# Reading a nanobody's interface with ISG15, swap by swap

Our target is ISG15, an interferon-induced, ubiquitin-like modifier, here from the ray-finned fish group Neopterygii. The site we are looking at combines an exposed strand with neighbouring loops, and our binder is a 120-residue nanobody.

Here is the target: RMQITVKLMTGKECSVDLEPSATVTELKQEVKRLAGIPETSQKLGLNGGGHITVLEDHRTLSDYDLSPARSVVMLVTEPKPTPSEIFLSTHKGQTRTYTFHPDEAVSDFCDRVTRQEGVPRSQQRLIYNGRQLDENKRMSDYGITPQSTVHQTLRLRGG

And here is the starting design: QVQLVESGGGLVQAGGSLRLSCAASGSTDGIILMGWYRQAPGKQRELVAAITRRGFAVYGDFVKGRFTISRGNAKNTVYLQMNSLSVEDTAVYYCAAYSQERPLILKDYWGQGTQVTVSS

Computed backbone of the complex, before any changes:
């Protein structure tokens, strides 16, 4: 077991005991129990090097280089939207349903499409409302909403 | 890089009101959270209020409904409406912004602070 100090924005501290194999999601659950802040409103980070490294929900505590003090900072952020559905119009003209996560990175969505549709990332292009989605942005940056249709096309090879 | 400029501080009588403004400039597209902290002499810096891009607000316990944080139409400006001020609210008020520089990297930015003085 390990003891983790989570410093809230208010300056209050929560002390959480968890196994090193516990996930960041489990840490957020303990913060909710101790401080009453919903997991969907928590952004946990590790302070260091002049910036805050965001802790990812599915990673374990052992995945991070925690010091013996094991200090984590918590920012309050927007509640995570409830997942919903969007449609993908594939390059073959088929319509697929995908779970939509508004704050998902475009790159993560592209990975999901590649896994499900079998089109390599290097060959696919995703388009919404005439705009090609930039892998460095979030899905919500393009105004994608529930029941929207995103279009998959193939990149031309060579040049 | 983000630059923050506060305004609206000053001297006010107890029971009065002030409205603080903070404008962000520079690389502001990554800002996920903006807000106000305060520090009185000899005390630790404490959160006054913070607001997300979509308007979700959080307040320090001492606020007790007296202050309201809001965003301006331009989205790069936040306001703190401070009502029912008391001598204990006297402090330097700092604007802060948290910017997501990369998907897993946040950086905080701070203004120079604006003095609020509440006289009896």
């Amino acid at each position: 077991r390990m003891q983790i100090t989570v410093k809230l924005m208010t300056g209050k501290e929560c002390s959480v005991d968890l196994e090193p194999s516990a996930t960041v999601t489990e840490l957020k659950q303990e913060v909710k129990r101790l401080a009453g802040i919903p997991e969907t409103s928590q952004k946990l980070g590790l302070n260091g090097g002049g910036h805050i490294t965001v802790l990812e929900d599915h990673r374990t505590l052992s995945d991070y280089d925690l010091s013996p003090a094991r200090s984590v900072v918590m920012l309050v952020t927007e509640p995570k939207p409830t997942p919903s559905e969007i449609f993908l119009s594939t390059h073959k003209g088929q319509t697929r349903t995908y779970t939509f996560h508004p704050d998902e990175a475009v790159s993560d969505f592209c990975d999901r499409v590649t896994r499900q549709e079998g089109v390599p990332r290097s060959q696919q292009r995703l388009i919404y409302n005439g705009r090609q989605l930039d892998e460095n942005k979030r899905m919500s940056d393009y105004g994608i909403t529930p029941q929207s249709t995103v279009h998959q096309t193939l990149r031309l090879r060579g040049g | 890089q983000v630059q923050l400029v506060e305004s609206g501080g000053g001297l006010v009588q107890a029971g009065g009101s002030l409205r603080l403004s903070c404008a962000a400039s520079g690389s502001t597209d990554g800002i996920i959270l903006m807000g106000w902290y305060r520090q009185a002499p000899g005390k630790q810096r404490e959160l006054v209020a913070a607001i997300t891009r979509r308007g979700f607000a959080v307040y320090g316990d001492f606020v007790k409904g007296r202050f309201t944080i809001s965003r301006g139409n331009a989205k790069n400006t936040v306001y703190l409406q401070m009502n029912s001020l008391s001598v204990e609210d006297t402090a330097v008020y700092y604007c802060a912004a948290y910017s997501q520089e990369r998907p897993l990297i946040l950086k905080d930015y701070w203004g120079q602070g604006t003095q609020v003085t509440v006289s009896s």

Numbering runs sequentially along each chain and follows no antibody scheme. At the outset, the binder's CDR3 pairs its backbone with target I52 and V54. CDR2 lies along target V76 to P79, binder L33 and L47 meet target M9, and binder D61 forms a salt bridge with target K12.

Every structure here is predicted, and every binding outcome is computed from those structures, not measured. We compare each trial with the best design so far, which we call the reference.

## 1. Q100E

We begin in CDR3, where the Q100E variant's affinity is estimated to be higher than that of the starting design. The glutamine only grazes target K43, whereas the glutamate forms a salt bridge with target R138, and the binder shifts its pose. The two side chains are nearly the same size, so the new charge is the likely cause. This variant becomes the reference.

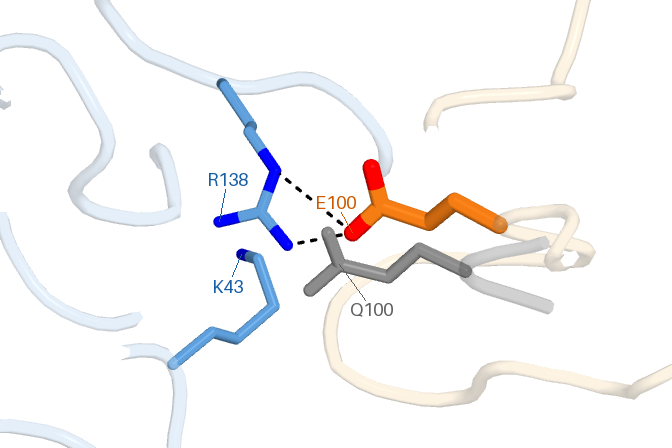
Q100E is shown with target K43 and R138, the old side chain in gray, the new in orange and target residues in blue. Throughout, dashed lines are the polar contacts of just the one model drawn; the text goes by what most predictions agree on, which may be fewer bonds.

## 2. L33I/S99T

With L33I/S99T, the binder is predicted to underperform the reference. In CDR1, isoleucine keeps the leucine's contact with target M9 and adds L75, while CDR3 position 99 has no lasting contact either way. The pose moves, bringing binder R53 near the equally positive target R138. That repulsion may contribute, but we cannot separate the swaps, and we keep neither.

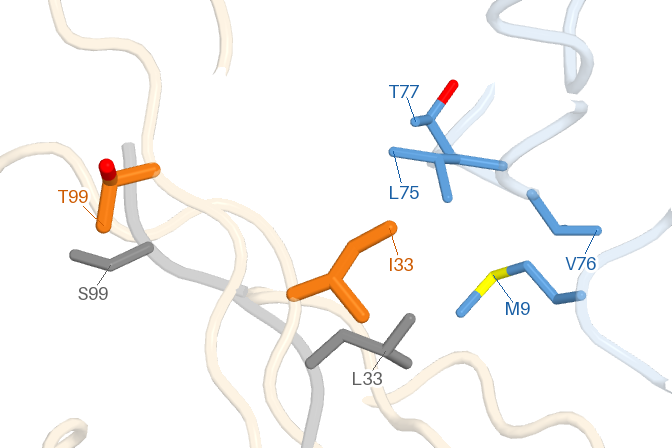
L33I/S99T is shown with target M9, L75, V76 and T77.

## 3. E101I/L104N

What E101I/L104N does to predicted binding is strengthen it. Both positions are in CDR3. The glutamate has no regular partner, but isoleucine rests against target H51. Asparagine preserves the leucine's backbone hydrogen bond to target V54 and its packing against V54 and E56, and adds a hydrogen bond to target R138. Binder P103 also settles onto target A105. The benefit could come from either swap, and both go forward.

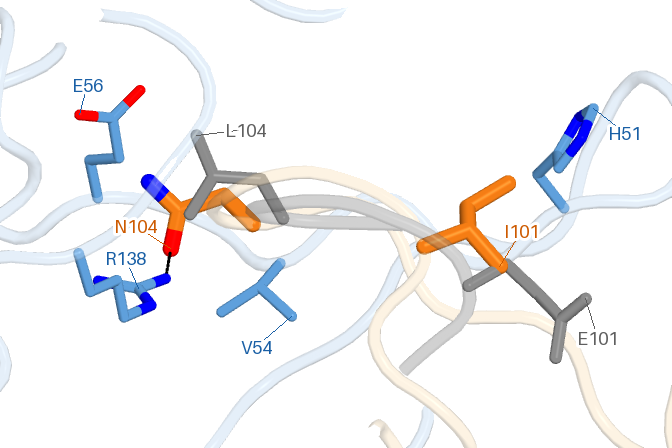
E101I/L104N is shown with target H51, V54, E56 and R138.

## 4. I105T

Against the target, the I105T form is expected to perform on a par with the reference. This CDR3 isoleucine spans target H51 and T53, while the smaller threonine reaches only H51. The contact with T53 apparently adds little. We stay with isoleucine.

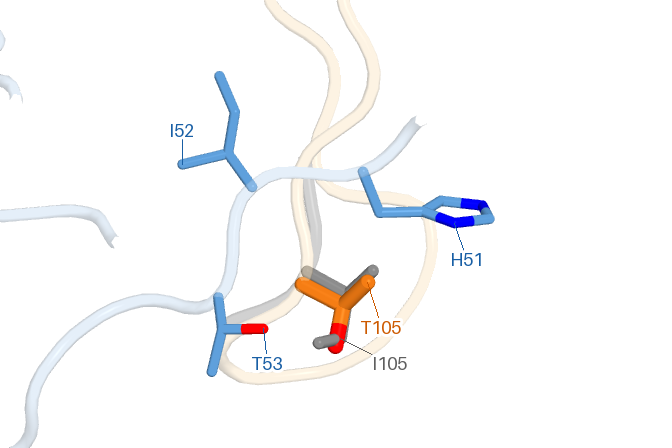
I105T is shown with target H51, I52 and T53.

## 5. R54E/D108N

For R54E/D108N, modelled binding stays about the same. In CDR2, glutamate lies against target E78 as the arginine does, now placing two negative charges together. Binder position 108, in CDR3, has no stable contact in either form. Binder T52 loses its hold on target E78, and binder N104 its hydrogen bond to R138. These contacts do not explain the even result. The reference stands.

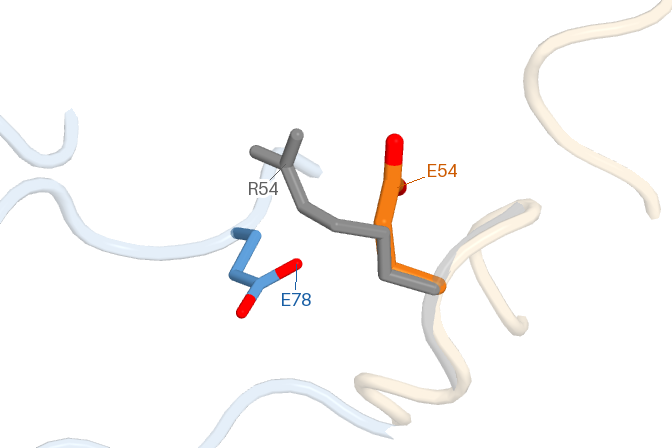
R54E is shown with target E78, the old binder laid onto the new pose.

## 6. E100D/K107R

The E100D/K107R variant's affinity is estimated to be lower than the reference's. Locally, these CDR3 swaps change little: aspartate still pairs with target R138, and arginine, like lysine, only brushes target G50. Binder N104, however, loses its packing against target V54 and its hydrogen bond to R138. Perhaps the shorter acid or the bulkier base disturbs the loop. Neither is retained.

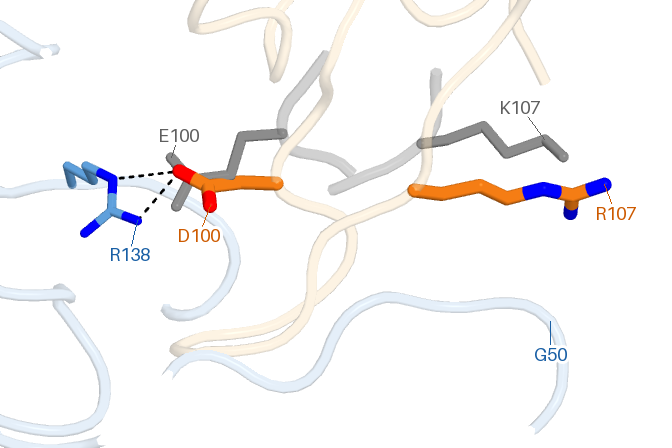
E100D/K107R is shown with target G50 and R138.

## 7. R54Y/P103D

Given R54Y/P103D, the binder underperforms the reference in the prediction. The CDR2 tyrosine keeps the arginine's contact with target E78 and also reaches target D103. At the binder's own position 103, proline sits against target A105 and N136, but aspartate finds no lasting partner. Binder E100 loses its salt bridge, and binder V58 and N104 lose their packing against target V76 and V54, respectively. Proline restricts the backbone and may help shape CDR3, though this pair cannot establish that. We set both swaps aside.

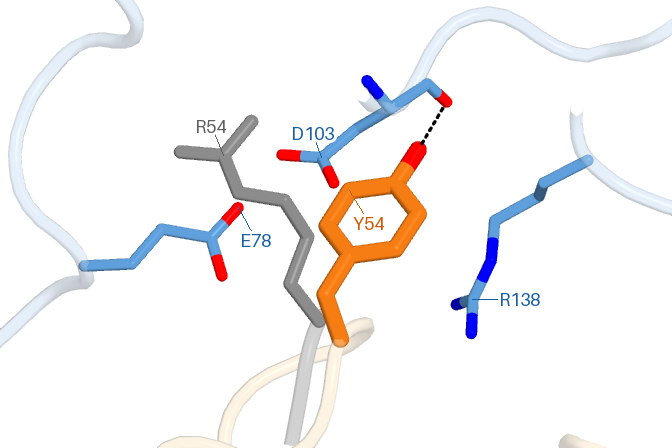
R54Y is shown with target E78, D103 and R138, the old binder laid onto the new pose.

## 8. L33E/N104Y

L33E/N104Y leaves predicted binding much as it is. Binder position 33 trades target M9 for V76. Tyrosine keeps the asparagine's contacts with target V54 and E56, backbone bond included, but hydrogen-bonds to target D108 instead of R138. Elsewhere, binder F56 gains target P79 and binder P103 gains target K137 and R138, while binder D61 loses its salt bridge. Gains and losses may cancel, and the reference is unchanged.

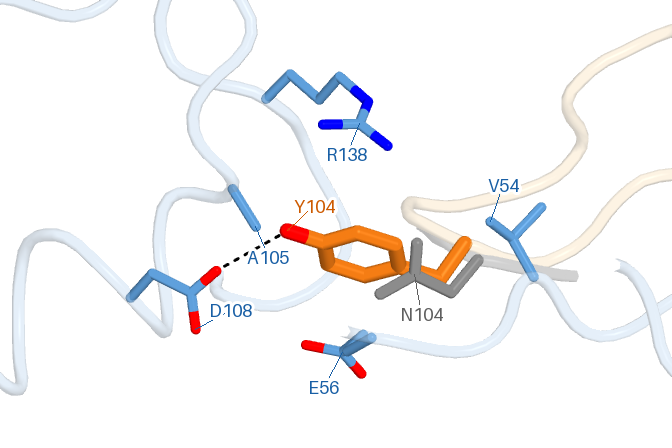
N104Y is shown with target V54, E56, A105, D108 and R138.

## 9. A50I/F56R

Against the target, the A50I/F56R form is predicted to perform better than the reference. Both swaps are in CDR2. Alanine scarcely reaches target M9, whereas isoleucine fits against both M9 and V76, plausibly filling a hydrophobic gap. Arginine exchanges the phenylalanine's packing against target V76 and E78 for a hydrogen bond to the backbone of T77. In the binder's framework, L47 also picks up target T10. Both swaps join the reference.

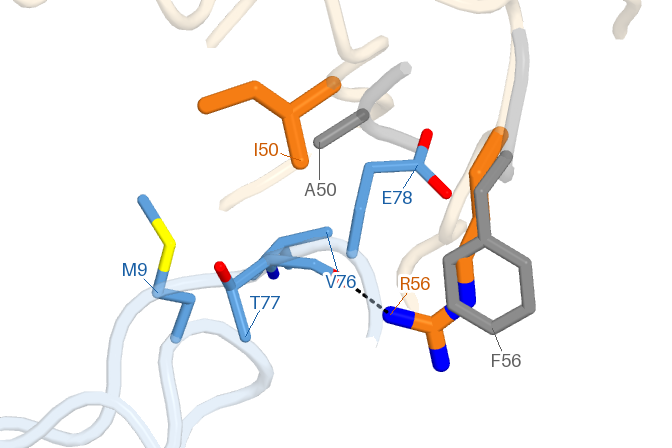
A50I/F56R is shown with target M9, V76, T77 and E78.

## 10. D108L

The D108L variant's estimated affinity is close to that of the reference. Neither side chain at this CDR3 position engages the target consistently, which probably explains why so large a chemical change matters so little. Binder T52 slips off target T77 without evident cost. We keep the aspartate.

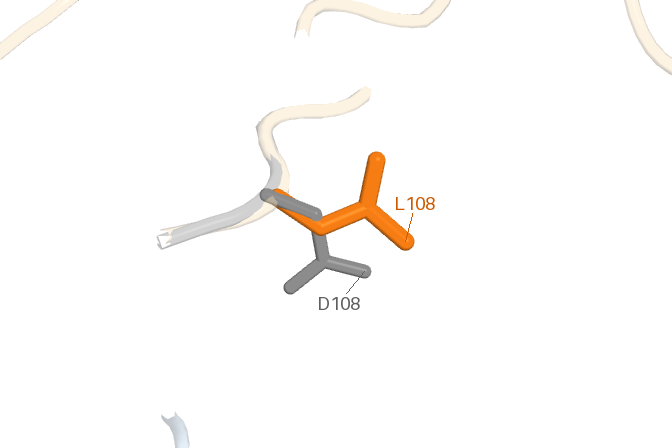
D108L is shown, with no target residue near enough to draw.

## 11. R56F

With R56F, the binder is expected to underperform the reference. The restored phenylalanine spreads across target V76, T77, E78 and P79, but gives up the hydrogen bond to the T77 backbone. Binder L33, T52 and P103 also lose contact with target M9, T77 and A105, respectively.

Notice that binder I50 is still present, so this trial isolates position 56. One well-placed polar contact seems to suit this loop better than broad aromatic packing. The arginine stays.

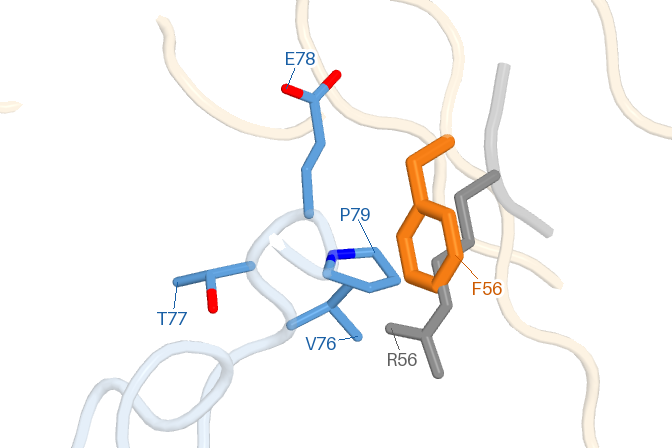
R56F is shown with target V76, T77, E78 and P79.

## 12. E100D/N104Y

E100D/N104Y leaves computed binding about where it is. Aspartate keeps the salt bridge to target R138 but lacks the glutamate's packing against it. Tyrosine again holds target V54 and E56 and moves the side-chain hydrogen bond from R138 to target D108. So the shorter acid can be tolerated, at least in this company. We carry neither swap forward.

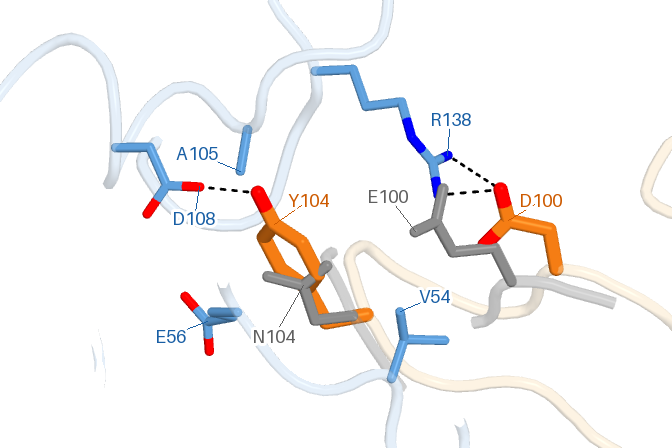
E100D/N104Y is shown with target V54, E56, A105, D108 and R138.

## 13. E100Q/K107G

The E100Q/K107G form is predicted to perform far worse than the reference. Glutamine loses both the salt bridge and the packing with target R138. In the current reference, binder K107 hydrogen-bonds to the backbone of target G50, which glycine hardly touches. The pose changes: binder L33 and Y98 leave target M9 and L75, respectively, and binder T52 trades target T77 for V76.

Trial 1 suggests that the missing negative charge accounts for part of this, and a flexible glycine may loosen CDR3 further. The reference stands.

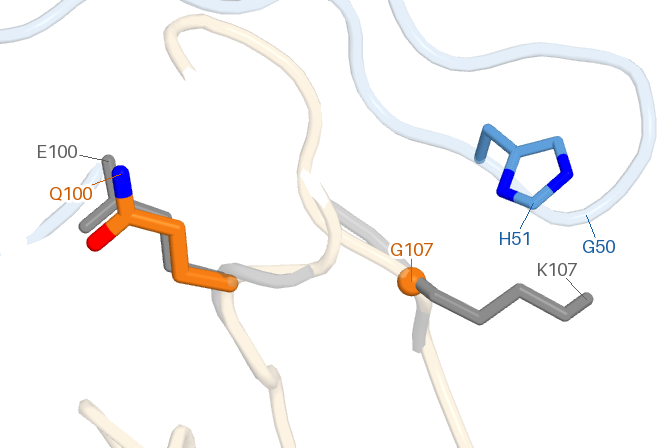
E100Q/K107G is shown with target G50 and H51, the old binder laid onto the new pose.

## 14. G55R

For G55R, predicted binding persists essentially unchanged. Glycine and arginine alike only skim target E78, and binder T52 loses its contact with target T77. Adding a positive charge near an acid might sound attractive, but no salt bridge forms from this CDR2 position. We keep the glycine.

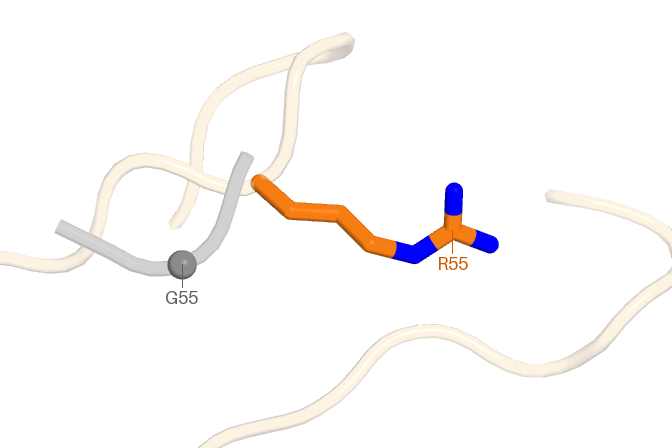
G55R is shown, with no target residue near enough to draw.

## 15. T52D

The T52D variant's affinity is estimated to be far lower than the reference's. This CDR2 threonine nestles against target T77 and E78 and hydrogen-bonds to E78. Aspartate retains only the packing against E78. Binder R56 loses its bond to the target T77 backbone and touches P79 instead, while binder L33 comes away from target M9 and V76. Replacing a hydrogen-bond donor with a negative charge beside a glutamate probably unsettles the whole patch. Threonine remains.

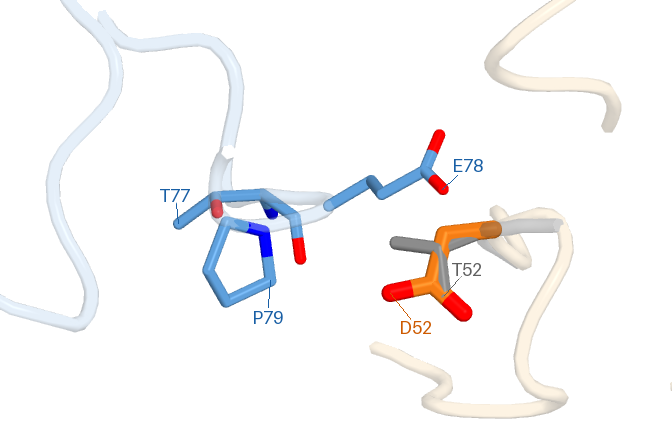
T52D is shown with target T77, E78 and P79, the old binder laid onto the new pose.

## What this target wants from a binder

The best design overall comes from trial 9 and carries A50I/F56R/Q100E/E101I/L104N. Its predicted binding is far better than the starting design's, and its interface is modelled with confidence.

Here is its sequence: QVQLVESGGGLVQAGGSLRLSCAASGSTDGIILMGWYRQAPGKQRELVAIITRRGRAVYGDFVKGRFTISRGNAKNTVYLQMNSLSVEDTAVYYCAAYSEIRPNILKDYWGQGTQVTVSS

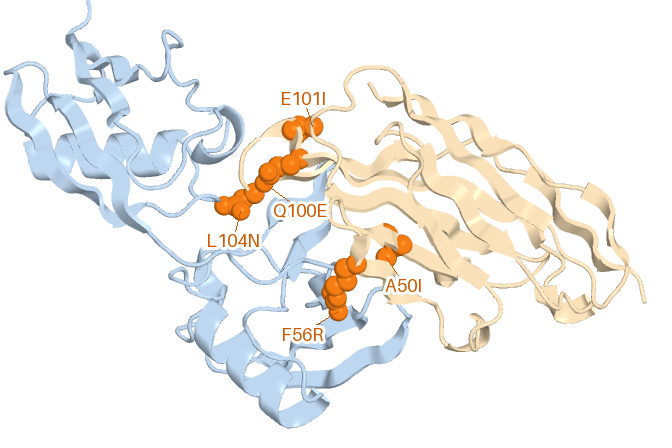
The whole final complex shows the target in pale blue and the binder in pale orange, with side chains that differ from the start as orange spheres.

In CDR3, the predictions favor backbone pairing from binder positions 104 and 106 to target V54 and I52, and an acid at position 100, with glutamate the best supported, facing target R138. They favor I101 and N104 as a pair, although I101's contact with target H51 does not persist in the final model. Binder P103 and K107 look worth keeping, though each is changed only alongside another swap.

Around CDR2, they favor hydrophobic binder residues, L33, L47 and I50, over target M9, and hydrogen-bond donors along the target loop: binder T52 for E78 and binder R56 for the T77 backbone. Binder positions 55, 105 and 108 tolerate the swaps tried.

On these predictions, we should avoid aspartate at binder position 52, phenylalanine at 56 and neutral glutamine at 100, and we should not assume that a side chain helps simply because it touches more of the target.